# Substitutions in a minibinder against a Neisseria acetyltransferase

A phenylalanine on a strand, just ahead of a short helix, marked the binding site on the target, a GNAT family acetyltransferase from Neisseria. Every structure, contact and outcome described here came from computed predictions, not measurements.

Target sequence: MTNAVQHFPETRTFILSVGREQAGHLNYEISDGIWNITHTVVDPAFRGQGLAKVLVEAAIEEAKKHQVGLTASCDYAAAVLAKRKA

Starting minibinder: SALLSRLIRVYKEFIDRIERAIRRLESIPGPSREAERIRRELREALREVRRARRELKRMRRAGEKLTLAELQELQELLAVSRRLIEEARAQ

This is the structural model for those sequences.
Amino acid sequence: MTNAVQHFPETRTFILSVGREQAGHLNYEISDGIWNITHTVVDPAFRGQGLAKVLVEAAIEEAKKHQVGLTASCDYAAAVLAKRKA
Amino acid sequence: SALLSRLIRVYKEFIDRIERAIRRLESIPGPSREAERIRRELREALREVRRARRELKRMRRAGEKLTLAELQELQELLAVSRRLIEEARAQ
Repeated sequence: MTNAVQHFPETRTFILSVGREQAGHLNYEISDGIWNITHTVVDPAFRGQGLAKVLVEAAIEEAKKHQVGLTASCDYAAAVLAKRKA
Repeated sequence: SALLSRLIRVYKEFIDRIERAIRRLESIPGPSREAERIRRELREALREVRRARRELKRMRRAGEKLTLAELQELQELLAVSRRLIEEARAQ
């Protein structure tokens, strides 16, 4: 099964799908032009496959493409961001 | 349900923005075909955004999930609405 992440900018969400099923999502808010990740959610049936990291990495790549800053108040996403800076 | 709650909140934000855009156009003195067109389209968008928000609330109560096709439709409605709001501001 292939996974994909789609960005929905009008709702400030990223949706993770595995095949045709939604497997998770990431929510962010924008403050002073900076994106802040507030939620990283993977449905229980899909946990244990590294998919939460796939979501956060998609948000990182999209923020880079738009040249905007990215922070996180969500614990998981914050840890991913911290490791990438180390 | 965090996703449905997010969408319901964003849809309320758009309702407020559309209503403000309509009031702004109504405050412009004199006749304008472009303002009348934009106002008409904003009213249509307002009806659709309100309907979508009611359906999202029903889905949350029922424990339903959105399909990817539904998410794409929801995104497109907001994109159209944003474009109309921007057109109204340019008047």

The 91-residue binder faced the target mainly through helices 1 and 3. Each step modified the best design so far, called the parent, and was compared with it.

## Step 1: R to K at position 6

In helix 1, R6 formed a salt bridge with target E29, touched N27 and hydrogen-bonded to the backbone of T11, R12 and Y28. With lysine, predicted binding was far stronger, and this variant became the parent.

K6 kept the links to target E29, N27 and Y28, and rested against R12. The slimmer side chain may have fitted more easily beside that positively charged arginine.

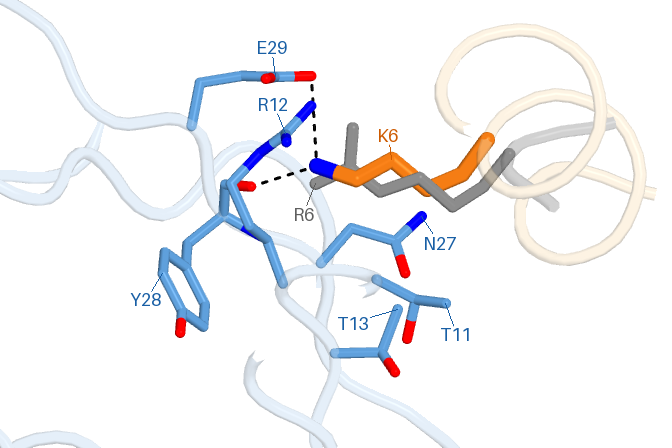
R to K at position 6, with the old side chain gray, the new one orange and target residues, including R12, N27 and E29, blue. The close-ups each come from a single predicted structure, whose polar contacts are dashed; the text goes by what most predictions agree on, which may be fewer bonds.

## Step 2: L to R at position 78

L78, in helix 3, lay against target E10. The arginine variant ranked far lower and was dropped. It could not be placed reliably on the target, which suggested that a compact nonpolar shape mattered more here than a charge opposite to the glutamate's.

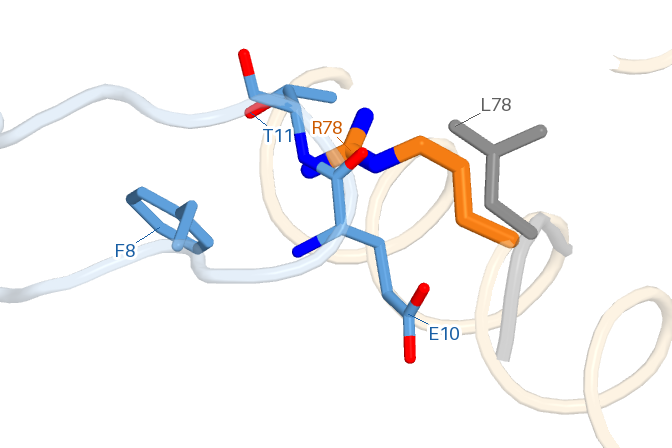
L to R at position 78, overlaid on the parent's pose near target F8, E10 and T11.

## Step 3: L to P at position 3

Near the start of helix 1, L3 touched target T13, I15 and H25. Proline was expected to hurt, so leucine stayed. P3 reached only H25, and binder K65 lost its salt bridge to target D43. Proline probably covered less surface and may also have disturbed the helix.

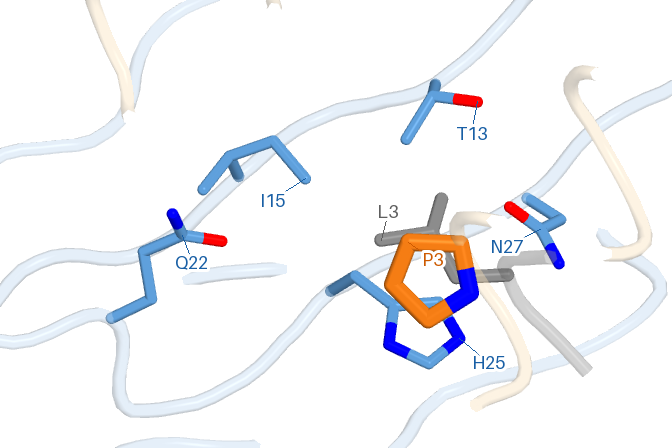
L to P at position 3, near target T13, I15 and H25.

## Step 4: R to T at position 82

R82, in helix 3, leaned on target E10 and formed a salt bridge with it. Threonine left predicted binding about the same and was not adopted. T82 hydrogen-bonded to that glutamate instead, so the charge pair appeared dispensable.

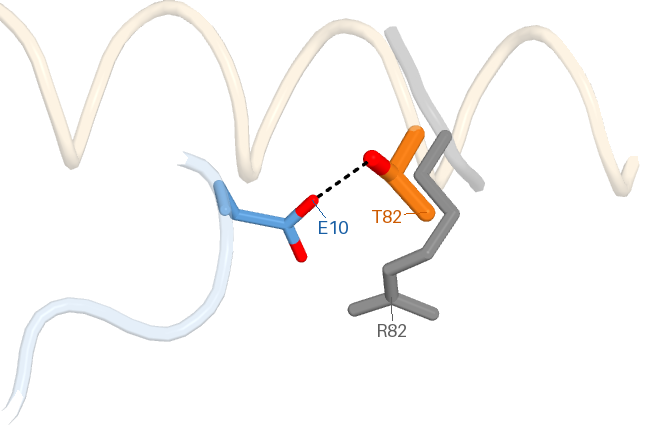
R to T at position 82, beside target E10.

## Step 5: L to S at position 7

L7, in helix 1, sat against target T11. The modelled interaction got weaker with serine, and the parent was retained. S7 only grazed T11, and new backbone hydrogen bonds involving binder K6 and L66 apparently could not make up for the lost nonpolar contact.

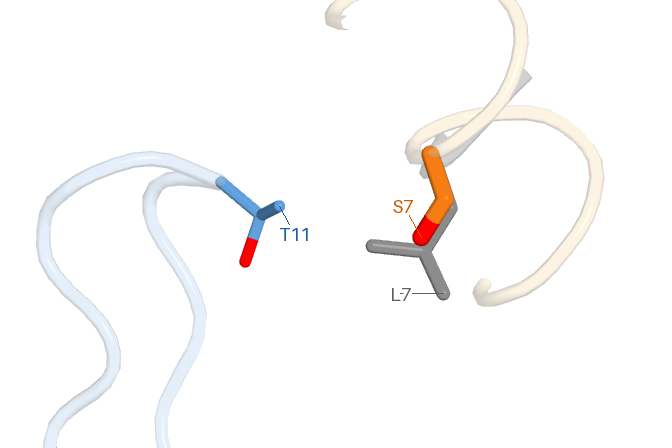
L to S at position 7, beside target T11.

## Step 6: A to L at position 2, E to R at 13, L to H at 71, Q to I at 75

In helix 1, A2 contacted target N27 and H39, while E13 paired with target R12. In helix 3, L71 touched target F8 and I15, and Q75 touched target F8 and E10. The combination was predicted to bind far worse and was discarded.

No dependable bound arrangement emerged. Repulsion from target R12 or poorer packing around F8 could have contributed, but the individual effects could not be separated.

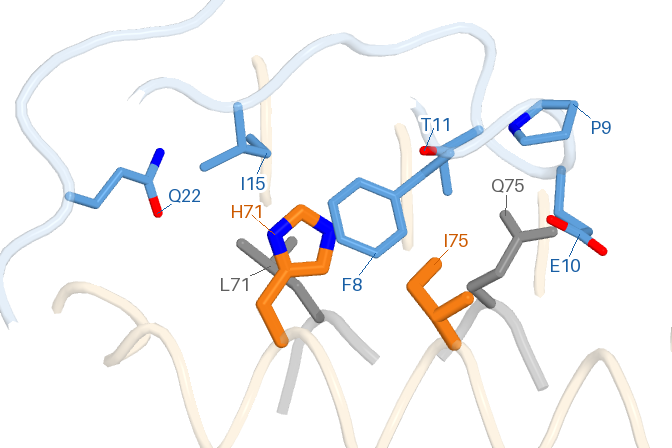
Q to I at position 75 and L to H at position 71, near target F8, E10 and I15.

## Step 7: E to I at position 13

Binder E13 formed a salt bridge with target R12 but also lay near the like-charged E29. Predicted binding was much weaker with isoleucine, so glutamate remained. I13 made no lasting contact with the target, suggesting that the salt bridge had been worth more than any relief from repulsion.

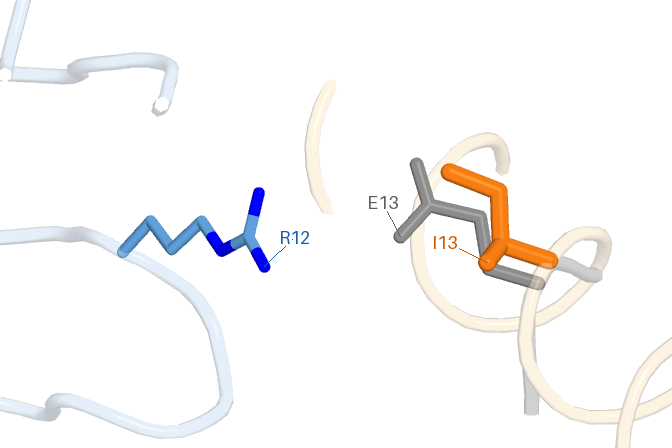
E to I at position 13, beside target R12.

## Step 8: Q to D at position 75

Binder Q75 lay across target F8 and E10 and hydrogen-bonded to the E10 backbone. Aspartate ranked lower and was not kept.

D75 preserved those contacts and added hydrogen bonding to target T11, so its contacts alone did not explain the result. A negative charge near E10 may have been costly, as may the loss of contact between binder L3 and target I15.

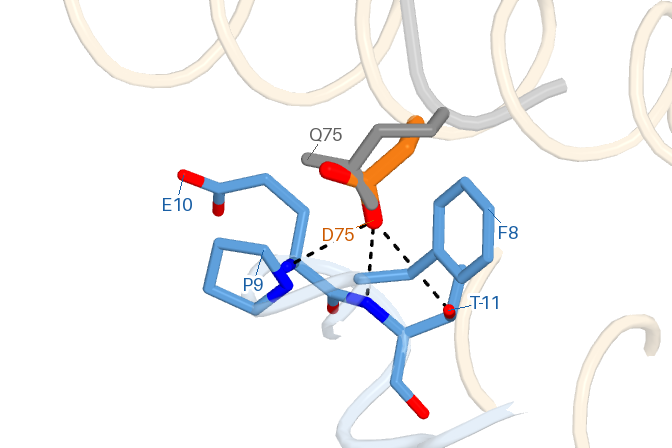
Q to D at position 75, near target F8, P9, E10 and T11.

## Step 9: L to M at position 78

The parent's L78 rested on target E10. Methionine was expected to hurt greatly, and leucine was retained. M78 touched both E10 and T11, leaving no obvious cause in the contacts. Like arginine, methionine is longer and more flexible than leucine, whose branched shape may have fitted better.

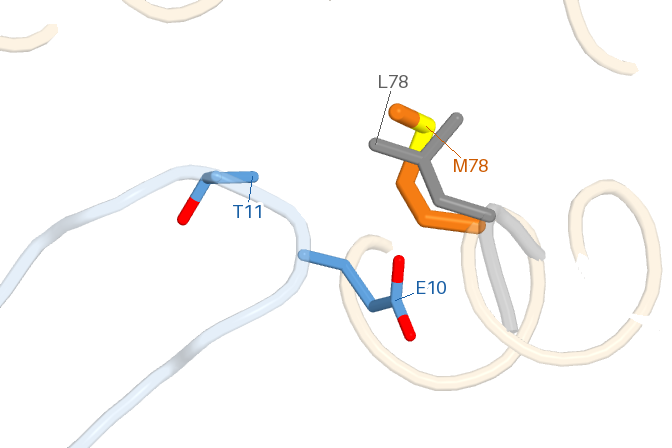
L to M at position 78, beside target E10 and T11.

## Step 10: K to D at position 6

Binder K6 paired with target E29, touched R12 and N27, and bonded to the Y28 backbone. Reversing its charge made the modelled interaction far weaker, so the parent stood.

D6 still touched target N27 and gained a hydrogen bond to H39, but lost the other links. A short acidic side chain probably covered this surface poorly and was repelled by E29.

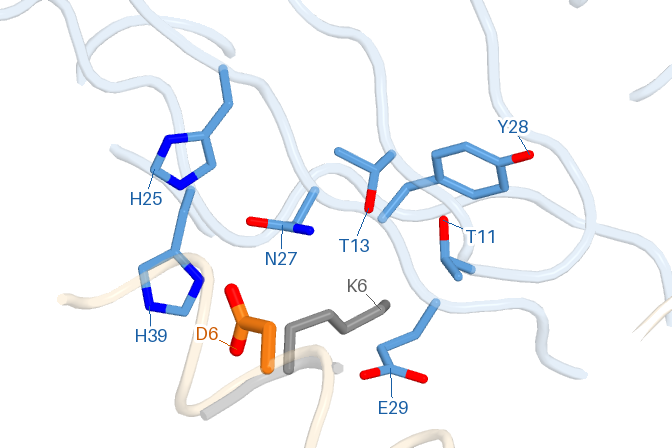
K to D at position 6, near target N27, Y28, E29 and H39.

## Step 11: F to N at position 14

F14, in helix 1, only brushed target E10. The asparagine variant ranked about level with the parent and was not carried forward. N14 had no persistent target contact, consistent with a position at the margin of the interface.

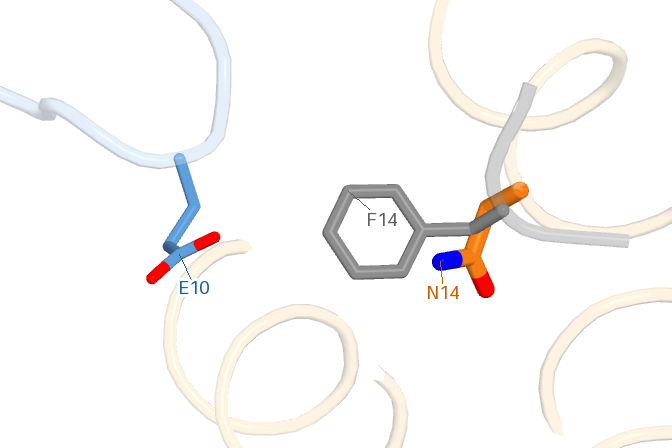
F to N at position 14, near target E10.

## Step 12: A to I at position 2

Binder A2 touched target H39 and hydrogen-bonded through its backbone to N27. The isoleucine variant was predicted to bind better and became the parent.

I2 gave up that hydrogen bond but lay against both target H25 and H39, while binder L68 gained contact with target F8. The larger nonpolar side chain probably covered the histidine rings more fully.

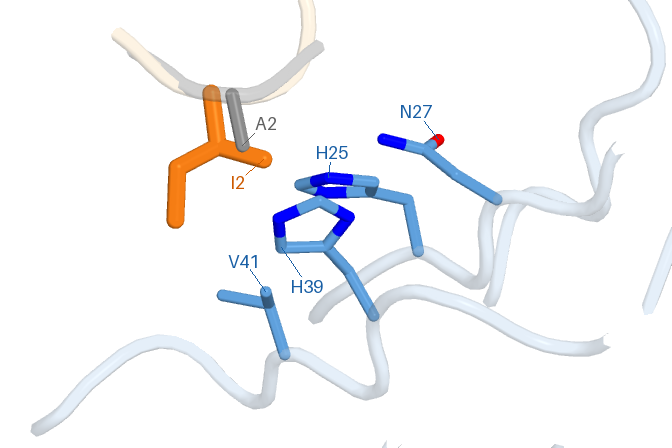
A to I at position 2, near target H25, N27, H39 and V41.

## Step 13: T to S at position 67

T67, in the loop before helix 3, made only glancing contact with target Q22. Predicted binding was essentially unchanged with serine, and threonine stayed. S67 met Q22 just as lightly, so the missing methyl group seemed to matter little.

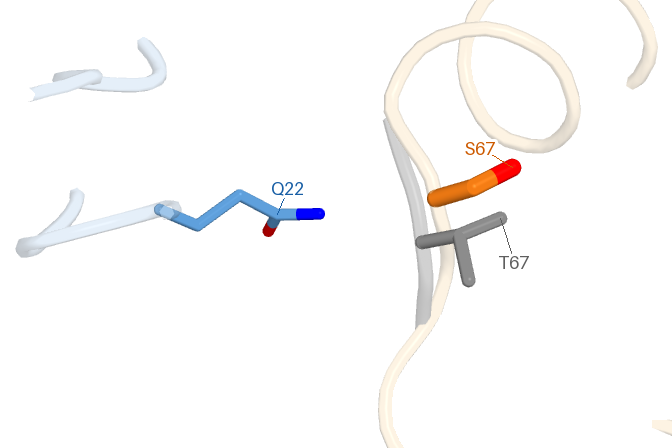
T to S at position 67, beside target Q22.

## Step 14: K to F at position 6, L to M at 71, E to D at 76, R to N at 82

Binder K6 contacted target R12, T13, N27, Y28 and E29. In helix 3, L71 touched target F8 and I15, E76 had no regular partner, and R82 paired with target E10. Together the substitutions strengthened the modelled interaction, and all passed into the new parent.

F6 lay against target R12, N27 and E29, without lysine's salt bridge. M71 kept target F8 and I15 and added T11 and T13. D76 stayed out of contact, and N82 scarcely reached target E10. Elsewhere, binder L68 gained target I15, while Q75 gained target P9 and a hydrogen bond to E10. Better packing may have outweighed the lost salt bridges, though no single substitution could be credited.

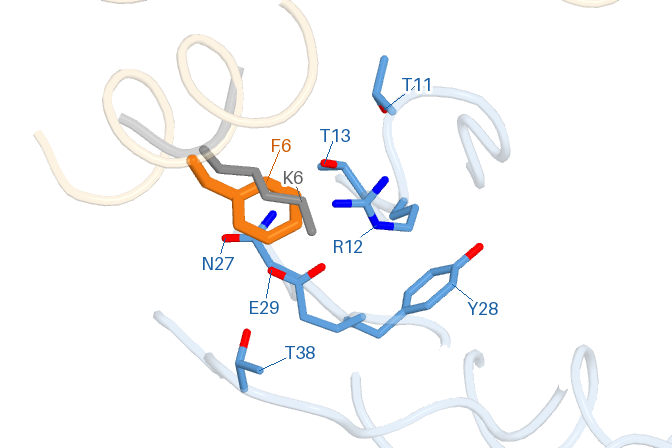
K to F at position 6, near target R12, N27 and E29.

## Step 15: V to Y at position 10, E to Y at 13, M to A at 71, A to L at 79

In helix 1, V10 touched target T11 and E13 paired with target R12. In helix 3, M71 spanned target F8, T11, T13 and I15, and A79 skimmed target E10. This set ranked far lower and was set aside.

The binder shifted on the target. Y10 hydrogen-bonded to target H25, Y13 had no stable partner, A71 grazed target E10 and T11, and L79 brushed target H39. Added bulk, lost methionine packing and the missing salt bridge could each have contributed.

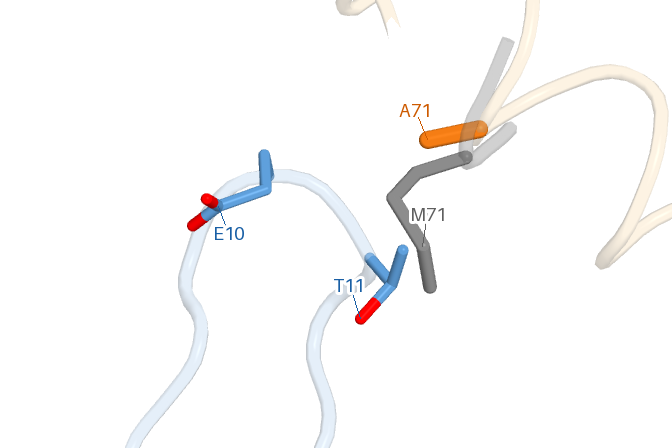
M to A at position 71, with the parent overlaid on the variant's pose near target E10 and T11.

## Step 16: I to P at position 2, L to Q at 3, V to A at 10, M to E at 71

Binder I2 and L3 both touched target H25, with I2 also reaching H39. V10 met target T11, and M71 covered the patch around target F8 and I15. Predicted binding became far weaker, leaving the parent in place.

The variant had no reliable placement, plausibly because nonpolar contacts were stripped from both helices at once.

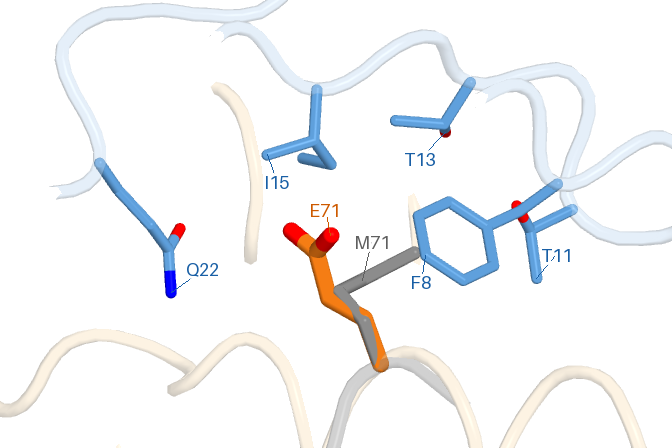
M to E at position 71, overlaid on the parent's pose near target F8, T11, T13 and I15.

## The resulting design

The best design came from step 14 and was predicted to bind far better than the start. It differed from the start in carrying I2, F6, M71, D76 and N82.

Final sequence: SILLSFLIRVYKEFIDRIERAIRRLESIPGPSREAERIRRELREALREVRRARRELKRMRRAGEKLTLAEMQELQDLLAVSNRLIEEARAQ

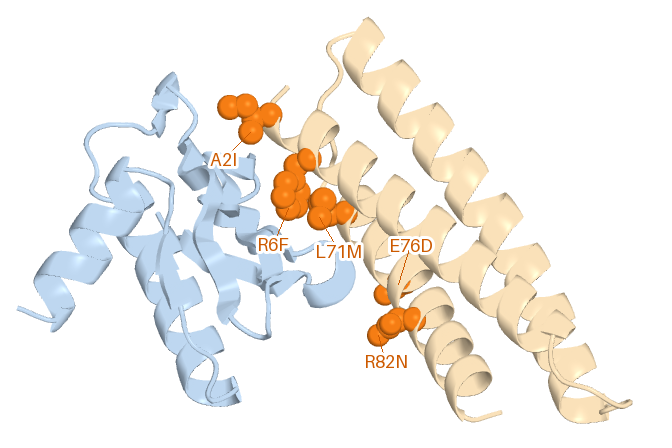
The whole final complex, with the target pale blue, the binder pale orange and side chains that differ from the start as orange spheres.

## What this target wants from a binder

On helix 1, the predictions favored nonpolar side chains: I2 and L3 at the target's histidines, and L7 against target T11, alongside V10, which was never changed alone. They also favored glutamate at position 13, opposite target R12. At position 6, lysine outranked arginine and aspartate, while phenylalanine belonged to the best combination.

On helix 3, they favored leucine or methionine at position 71 over target F8 and I15, glutamine at 75 across target F8 and E10, and specifically leucine at 78. Binder positions 14, 67 and 82 tolerated the substitutions tried.

The predictions argued against proline at position 3, serine at 7, aspartate at 6 or 75, longer flexible side chains at 78, and removing the acidic partner of target R12.